# A nanobody against a peptidase M48 domain

The binder covers a largely helical surface on a peptidase M48 domain-containing protein from Pseudomonadota. Aromatic and aliphatic side chains lie around an exposed glutamate, flanked by polar helices and loops.

Target sequence, possibly one domain of the protein: MNAVCRRVLALGLASVFSGGAAAVQLAYEPTALDWTSGEVGRIGAETLQQTVAHAARHDRLGCVQHCDRLQRIFDRLVVEARQQTRRAALLPWSLTVLHQDDSGAFALPDGQVVVSETLIDDRGLSDEALAFVLAHEMAHSLLEHERQLLTAGRLLLPRLVERSVPDMYVEFEFNFGLLKTLEPVLHQGEYEADELGLLLAALAGYAPARQLEFMQNEVAEDDGRRPLAATHPAATQRLLRLQERLPLAWRLYEAARRDTAGRRP

Starting nanobody (VHH): QVQLVESGGGLVQAGGSLRLSCAASGYFFSRFGLGWYRQAPGKERELVAGISGVGGITYYADSVKGRFTISRDNAKNTVYLQMNSLKPEDTAVYYCAAVDWQSGDPDYWGQGTQVTVSS

The predicted pose of the binder on its target:
Amino acid sequence: MNAVCRRVLALGLASVFSGGAAAVQLAYEPTALDWTSGEVGRIGAETLQQTVAHAARHDRLGCVQHCDRLQRIFDRLVVEARQQTRRAALLPWSLTVLHQDDSGAFALPDGQVVVSETLIDDRGLSDEALAFVLAHEMAHSLLEHERQLLTAGRLLLPRLVERSVPDMYVEFEFNFGLLKTLEPVLHQGEYEADELGLLLAALAGYAPARQLEFMQNEVAEDDGRRPLAATHPAATQRLLRLQERLPLAWRLYEAARRDTAGRRP
Amino acid sequence: QVQLVESGGGLVQAGGSLRLSCAASGYFFSRFGLGWYRQAPGKERELVAGISGVGGITYYADSVKGRFTISRDNAKNTVYLQMNSLKPEDTAVYYCAAVDWQSGDPDYWGQGTQVTVSS
């Protein structure tokens, strides 16, 4: 992990993980994961292939309106993501765009991000809010949240039968008791992705206060309903934690701007 | 907009068979897991069988293992439940559901189809 990556993680994650500065870095590098990154990544790549094929069959694959803007934002975010860890520098970061699709945005374990233009249009997303959304999804890949969740889920299940990665996805999809028990892990992952996403997008040159527009809109649209297994924390809680991180995000944003100005093209 | 429509329920004698179908409409089939749930009068809804959107792996409640088989036809956006060796305790309304555990969106449910197994 390079020095820039360690400083960003230590500054950004120290206040997320609650502990000494050394504990923040140790908490980021999980050491007891059951599956390799490659094993989880292969299943994610297969999922992407199925997603793309299905979208193409239904004429929903590709961008229509936001092509240059999406690629520009994603490319800037990839530069910053690759500096975070050695693994991140080698990941096959990619962006798949869908249209007329209600999937929103999500990431697969190896940095394959999927986003629907419907999300952008329905929310009227600024470049900064869109950068936050994409960076949030990329943070899940950076922090290996899916691999962490798979490991936590396996530890909670009876160990009489060996389970593959696909077996664990079946449990997540259909074992609502397991998901309910995993809510703290899921919520912590969302808070971590929010914070790292904010910091990455700030480093990529997206103003932190404008980034928060996404979550401010989520709070305004919240109708109070909750699913049986809530995989995401309440938008009000996410916004409060993001607001607490604004001072750090501004420092990184200003530092990145000074570095860019010093390197004059 | 996601819609699920069940069919194939009915009255059958113990030891008999039925095949339930769930036709899914909308753009979500490849991403979501699809499951069959049932609810008997006065009881809570329970999972019977599921088939994952990831890798096509199946899940069965212990009470139906070996008797029920779930399958999906992605070309038709349809999931099936083959129910063999039916017992009176299988009597329930059977619901199809689509599950996206990653998005946090509400589950999508069909209207249900009645299965009645007479002794």
């Amino acid at each position: 992990m390079n020095a820039v990556c360690r400083r960003v993680l230590a500054l950004g994650l120290a206040s997320v993980f609650s502990g000494g500065a050394a504990a923040v870095q140790l908490a980021y590098e999980p050491t007891a994961l059951d599956w390799t990154s490659g094993e989880v990544g292969r299943i994610g790549a297969e999922t992407l292939q199925q997603t793309v094929a299905h979208a193409a069959r239904h004429d929903r694959l590709g961008c229509v309106q936001h092509c240059d803007r999406l690629q520009r934002i994603f490319d800037r975010l990839v530069v910053e993501a690759r500096q975070q860890t050695r693994r991140a520098a080698l990941l096959p970061w990619s962006l798949t765009v869908l249209h007329q699709d209600d999937s929103g945005a999500f990431a697969l374990p190896d940095g394959q991000v999927v986003v629907s233009e419907t999300l952008i249009d329905d929310r009227g997303l600024s470049d900064e809010a869109l950068a936050f959304v994409l960076a949030h999804e990329m943070a899940h890949s950076l922090l290996e949240h899916e691999r962490q969740l798979l490991t936590a889920g396996r530890l909670l299940l009876p160990r009489l039968v060996e389970r593959s990665v696909p077996d664990m996805y079946v449990e997540f999809e259909f074992n609502f008791g397991l998901l309910k028990t995993l809510e703290p892990v899921l919520h912590q992952g969302e808070y971590e992705a929010d914070e790292l996403g904010l910091l990455l997008a700030a480093l990529a040159g997206y103003a932190p206060a404008r980034q928060l527009e996404f979550m401010q809109n989520e709070v305004a649209e919240d109708d109070g309903r909750r699913p049986l297994a809530a995989t995401h924390p309440a938008a009000t809680q996410r916004l409060l934690r993001l607001q607490e991180r604004l001072p750090l995000a501004w420092r990184l944003y200003e530092a990145a701007r000074r570095d860019t100005a010093g390197r004059r093209p | 907009q996601v819609q699920l429509v069940e069919s194939g329920g009915g009255l059958v004698q113990a030891g008999g068979s039925l095949r339930l179908s769930c036709a899914a409409s909308g753009y979500f089939f490849s991403r979501f897991g699809l499951g069959w749930y049932r609810q008997a009068p006065g009881k809570e809804r329970e999972l019977v069988a599921g088939i994952s959107g990831v890798g096509g792996i199946t899940y069965y409640a212990d009470s139906v293992k070996g008797r029920f088989t779930i399958s999906r036809d992605n070309a038709k956006n349809t999931v099936y439940l083959q129910m063999n060796s039916l017992k009176p305790e299988d009597t329930a309304v059977y619901y199809c559901a689509a599950v996206d555990w990653q998005s946090g969106d509400p589950d999508y449910w069909g209207q249900g189809t009645q299965v009645t197994v007479s002794s």

Numbering runs sequentially along each chain and follows no antibody scheme. All structures and outcomes here are computed from predicted interfaces, and none is measured.

At the start, CDR1 lies against target H54, H58, R60, D101 and F106, while CDR2 covers target P166, Y169, V170 and E173. CDR3 reaches from target E146, L149 and F172 to T231. Each trial mutates the incumbent, the best design so far, and is compared with it. Mutations always refer to the binder.

## CDR1 and the end of CDR3

Trial 1 is S30G/G104S. Binder S30 rests against target H54, and the backbone of binder G104 hydrogen-bonds to target T231. The variant comes out far behind in the prediction, with no reliable placement on the target. One mutation removes a contacting side chain and the other adds one where the backbone approaches closely, so either could be responsible.

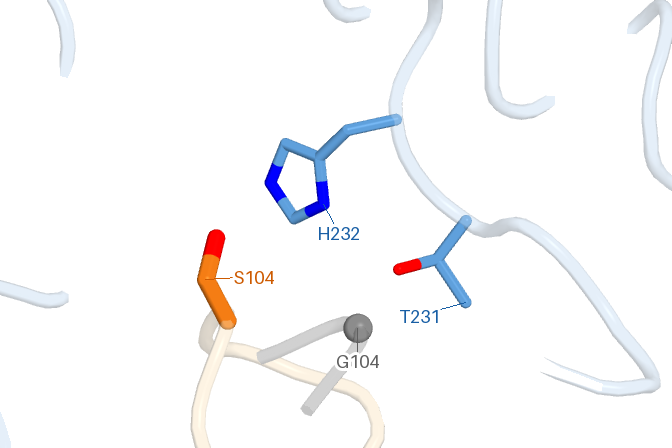
G104S near target T231 and H232, with the variant laid onto the earlier pose, the old side chain gray, the new one orange and target residues blue. Dashes in these pictures mark polar contacts in a single prediction; the text goes by what most predictions agree on, which may be fewer bonds.

Trial 2, R31N/I51P, replaces a CDR1 arginine lying against target F106 and a CDR2 isoleucine that grazes target F174. It ranks far lower, and the model finds no dependable binding mode. Asparagine may be too short to cover the aromatic ring, and proline may distort the start of CDR2.

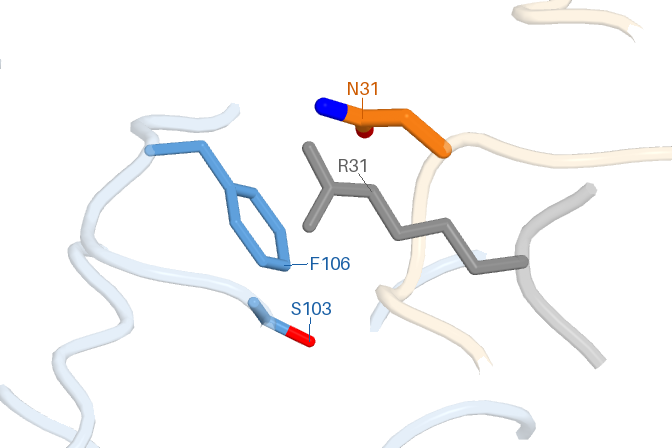
R31N near target S103 and F106, with the variant laid onto the earlier pose.

Trial 3 combines G104N/P106R in CDR3. The glycine bonds to target T231, while the proline has no consistent partner. The pair is expected to hurt, and the binder's position is again uncertain. Glycine and proline both have unusual backbone preferences, so replacing them may reshape the loop.

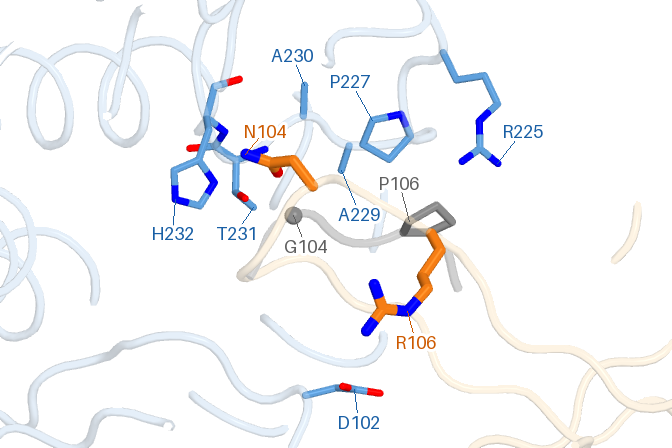
G104N/P106R near target R225, P227 and T231, with the variant laid onto the earlier pose.

Trial 4 tests R31L/P106L, replacing the arginine on target F106 and the same CDR3 proline. By the model, this variant is far less likely to bind. No trustworthy arrangement emerges, so contacts cannot explain the loss.

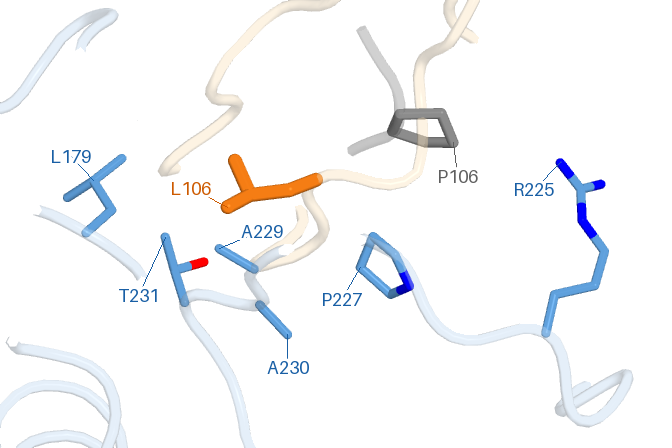
P106L near target L179, P227 and T231.

Trial 5 is F28S/S30V in CDR1, where binder F28 only brushes target H54 and binder S30 sits against it. The modelled interaction gets stronger, and this becomes the incumbent. Binder S28 hydrogen-bonds to target D102 through both backbone and side chain, and binder V30 covers target T51 as well as H54. Binder Y27 also gains a hydrogen bond to target R60, and framework residues N74 and A75 reach target H54 and R57. A hydroxyl plausibly suits the acidic loop better than an underused ring, though the two mutations cannot be separated.

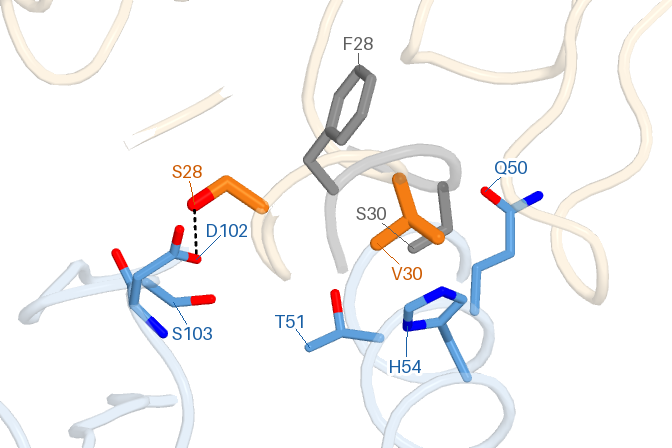
F28S/S30V beside target T51, H54 and D102.

## CDR2 and the surface around target V170

Trial 6 makes I51T/G53N/Y59M. Binder I51 skims target F174, the backbone of binder G53 bonds to target E173, and binder Y59 leans on target V170. The trio ranks higher and is carried forward. Binder M59 spans target V170 and E171, and binder S52 gains contact with V170, while binder T51 and N53 touch the target only lightly. In CDR3, Q102 takes over the bond to target T231 from G104. Flexible methionine may fit this helix better, but the gain belongs to all three mutations together.

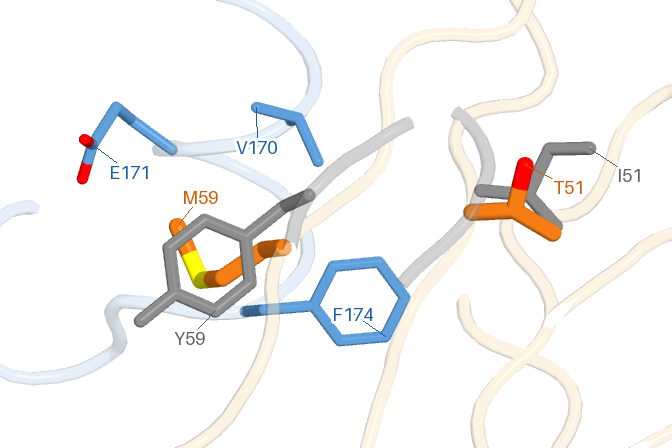
I51T/Y59M beside target V170, E171 and F174.

## CDR3 and the loop around target L228

Trial 7 is R31K/L34D/G104R. Binder R31 contacts target F106, binder L34 grazes target F174, and binder G104 now makes backbone-to-backbone hydrogen bonds with target L228 and A229. The prediction puts the variant far behind and cannot place it reliably. Arginine could disrupt the backbone pairing, and aspartate puts charge at a position that usually faces the nanobody's core.

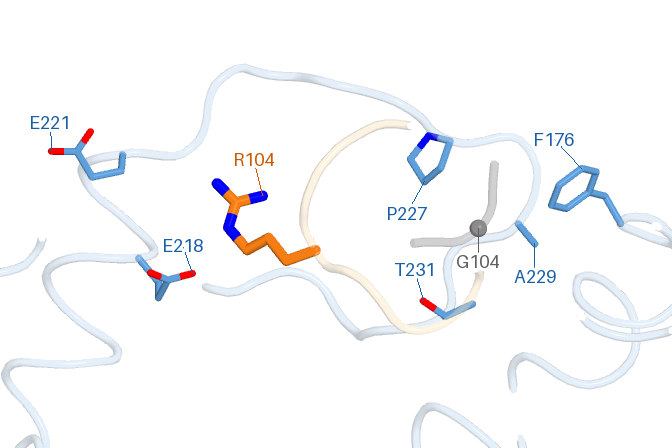
G104R near target E218, E221, P227 and A229, with the variant laid onto the earlier pose.

Trial 8, L34P/G104W/D105V, changes that leucine and glycine along with binder D105, which forms a salt bridge with target R225 and contacts P227 and L228. The modelled interaction gets much weaker, and the binder shifts. Binder W104 lands on target E146, L149 and F172, binder V105 meets target A229 and A230, and binder P34 still only grazes target F174. The new packing apparently cannot repay the lost backbone pairing, salt bridge and bond from binder S28 to target D102.

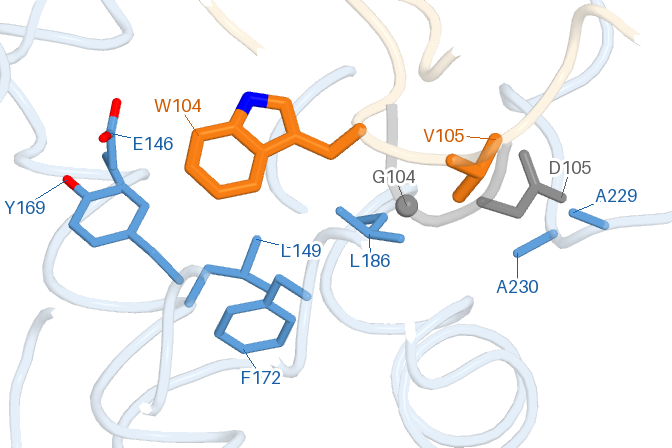
G104W/D105V near target L149, F172 and A229, with the old binder laid onto the new pose.

Trial 9 pairs W101I/D105F. Binder W101 nestles among target L149, F172, E173, L179 and L186, and binder D105 holds the salt bridge to target R225. The variant ranks about level, so the incumbent stays. In a shifted pose, binder I101 touches only target E173, while binder F105 moves onto target L149, F172 and L179. The phenylalanine seems to stand in for the tryptophan, suggesting that this hydrophobic patch can accept a ring from another position.

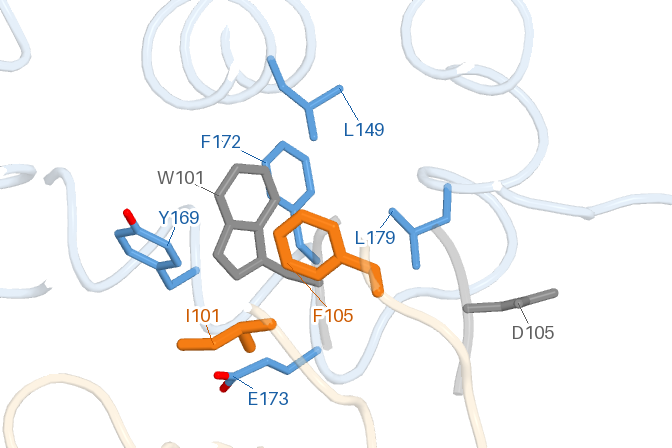
W101I/D105F near target L149, F172, E173 and L179, with the old binder laid onto the new pose.

Trial 10 is V99T/S103D. Binder V99 lies against target E173, and binder S103 lightly touches target R225, P227, A229 and T231. This design comes out behind in the prediction. Binder T99 keeps its contact, but binder D103 sits near target E137, where like charges may repel. Binder S52 also loses target V170.

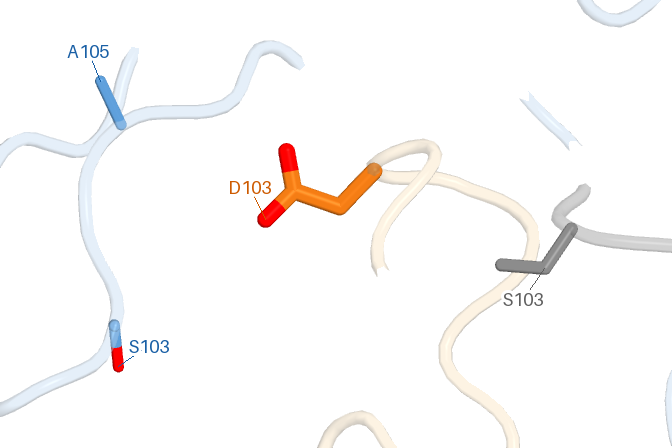
Binder mutation S103D near target S103 and A105, with the old binder laid onto the new pose.

## Across the three loops

Trial 11 introduces Y27W/S52R. Binder Y27 lies along target R60, Q100, D101 and D102, while binder S52 touches target V170 and hydrogen-bonds to E173. The change is expected to hurt considerably. Binder W27 makes only glancing contacts. Binder R52 forms a salt bridge with target E173 and reaches Y169, but binder V54 leaves Y169 for target E46 and T47. The larger side chains may loosen CDR1 and crowd CDR2 by more than a salt bridge can offset.

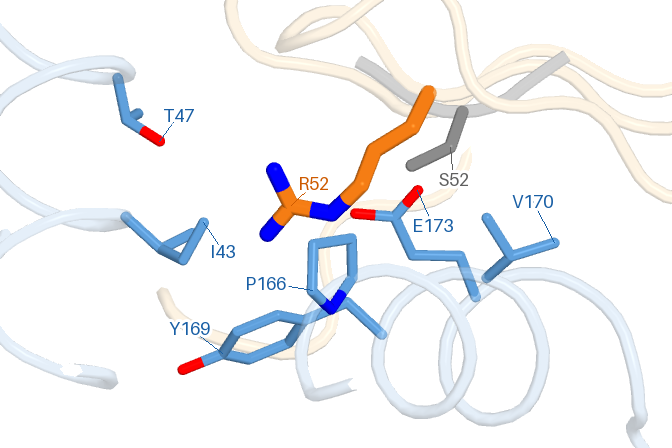
S52R beside target Y169, V170 and E173.

Trial 12 is M59Y/G104L, restoring tyrosine where methionine covers target V170 and E171, and replacing the glycine paired with target L228 and A229. It ranks lower, in a shifted pose. Binder L104 meets target L186 and E190, with backbone bonds to T231 and H232. Binder Y59 finds no stable partner, however, and binder S52, I57 and V99 all lose contacts. Accommodating the leucine may pull CDR2 off its helix, though the tyrosine could contribute too.

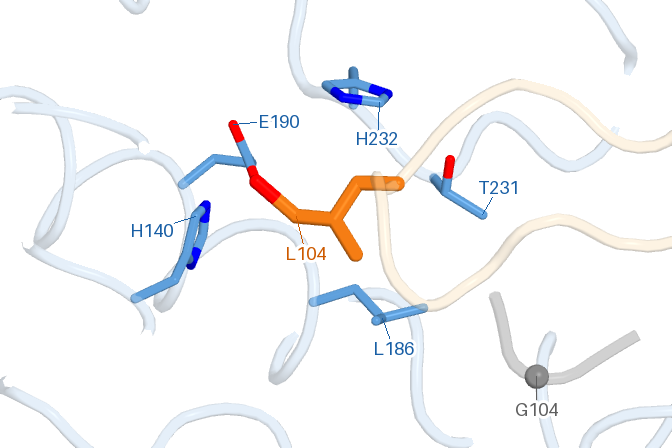
G104L near target L186, E190, T231 and H232, with the old binder laid onto the new pose.

Trial 13 tests G33A/D100N. Binder G33 in CDR1 hardly reaches target E173 and F174, and binder D100 in CDR3 has no lasting target contact. By the model, the variant is more likely to bind, and it becomes the incumbent. Binder A33 now sits against both target residues, so its methyl group probably fills a small gap. Binder N100 still has no steady partner, although removing a negative charge could matter beside an acidic surface.

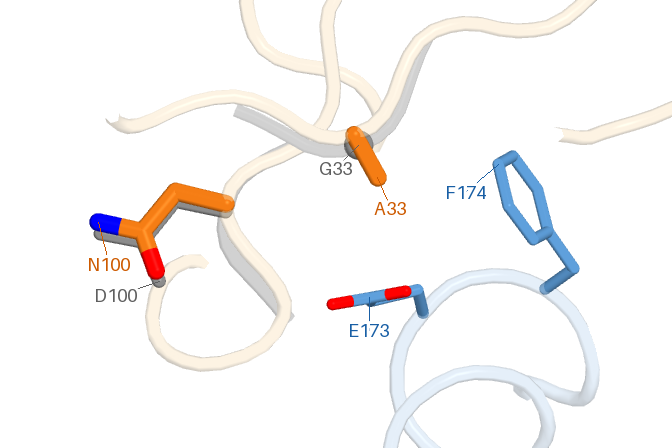
G33A/D100N with target E173 and F174.

## The patch around target F172

Trial 14 is Y27N/N53S/W101V. Binder Y27 contacts target R60, Q100 and D101, binder N53 brushes target Q50 and E173, and binder W101 occupies the hydrophobic patch. The variant falls far behind in the prediction. Binder N27 bonds to the backbone of target Q100 and binder S53 bonds to target E173, but binder V101 touches E173 alone. Unlike in trial 9, no replacement ring is supplied, which likely accounts for much of the loss.

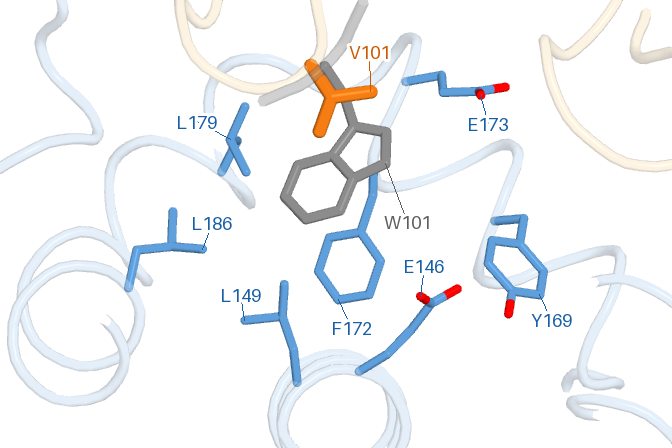
W101V with target L149, F172, E173, L179 and L186.

Trial 15 makes V54L/W101Y, changing the CDR2 valine on target P166 and Y169 and the same tryptophan. The modelled interaction is much weaker. Binder Y101 keeps most of the patch and hydrogen-bonds to target E146, though it misses L186. Binder L54 moves to target E46, T47 and Q50, and binder S52 loses both target V170 and its bond to E173. A displaced CDR2 may therefore matter as much as the smaller ring.

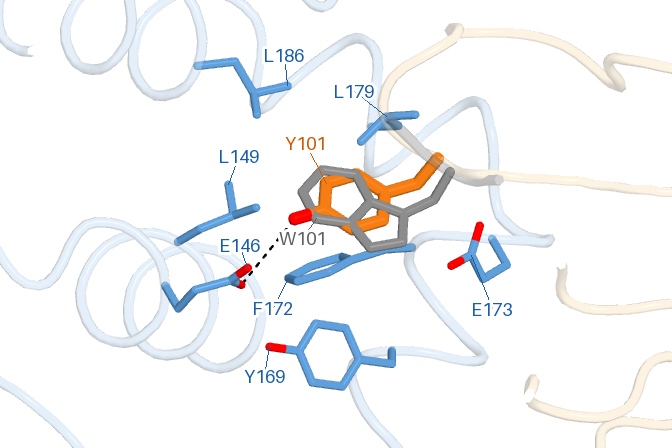
W101Y with target E146, L149, F172, E173 and L186.

## What the target favors

The best design comes from trial 13 and carries F28S/S30V/G33A/I51T/G53N/Y59M/D100N. It ranks far above the start, with a confidently predicted interface.

Final sequence: QVQLVESGGGLVQAGGSLRLSCAASGYSFVRFALGWYRQAPGKERELVAGTSNVGGITMYADSVKGRFTISRDNAKNTVYLQMNSLKPEDTAVYYCAAVNWQSGDPDYWGQGTQVTVSS

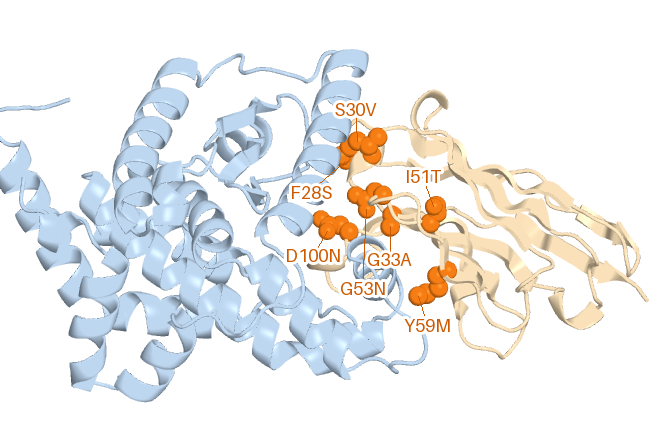
The whole final complex, with the target pale blue, the binder pale orange and side chains that differ from the start as orange spheres.

The predictions favor a large aromatic side chain on target L149, F172, L179 and L186, supplied here by binder W101. Around target P166 to F174, they favor compact binder residues, namely A33, S52 and V54, alongside hydrophobic I57 and M59, with S52 bonding to target E173. In CDR1, the preferred combination has Y27 along target R60 and D101, S28 bonding to target D102, V30 on target H54 and R31 on target F106. Binder G104 pairs its backbone with target L228 and A229.

Every variant replacing binder G104, R31, L34 or P106 ranks lower, although each also carries other mutations. The predictions further argue against added bulk at binder 52 or 54, an acid at binder 103, and leaving the hydrophobic patch without a ring. New hydrogen bonds or salt bridges are not expected to pay when they come at the cost of this packing.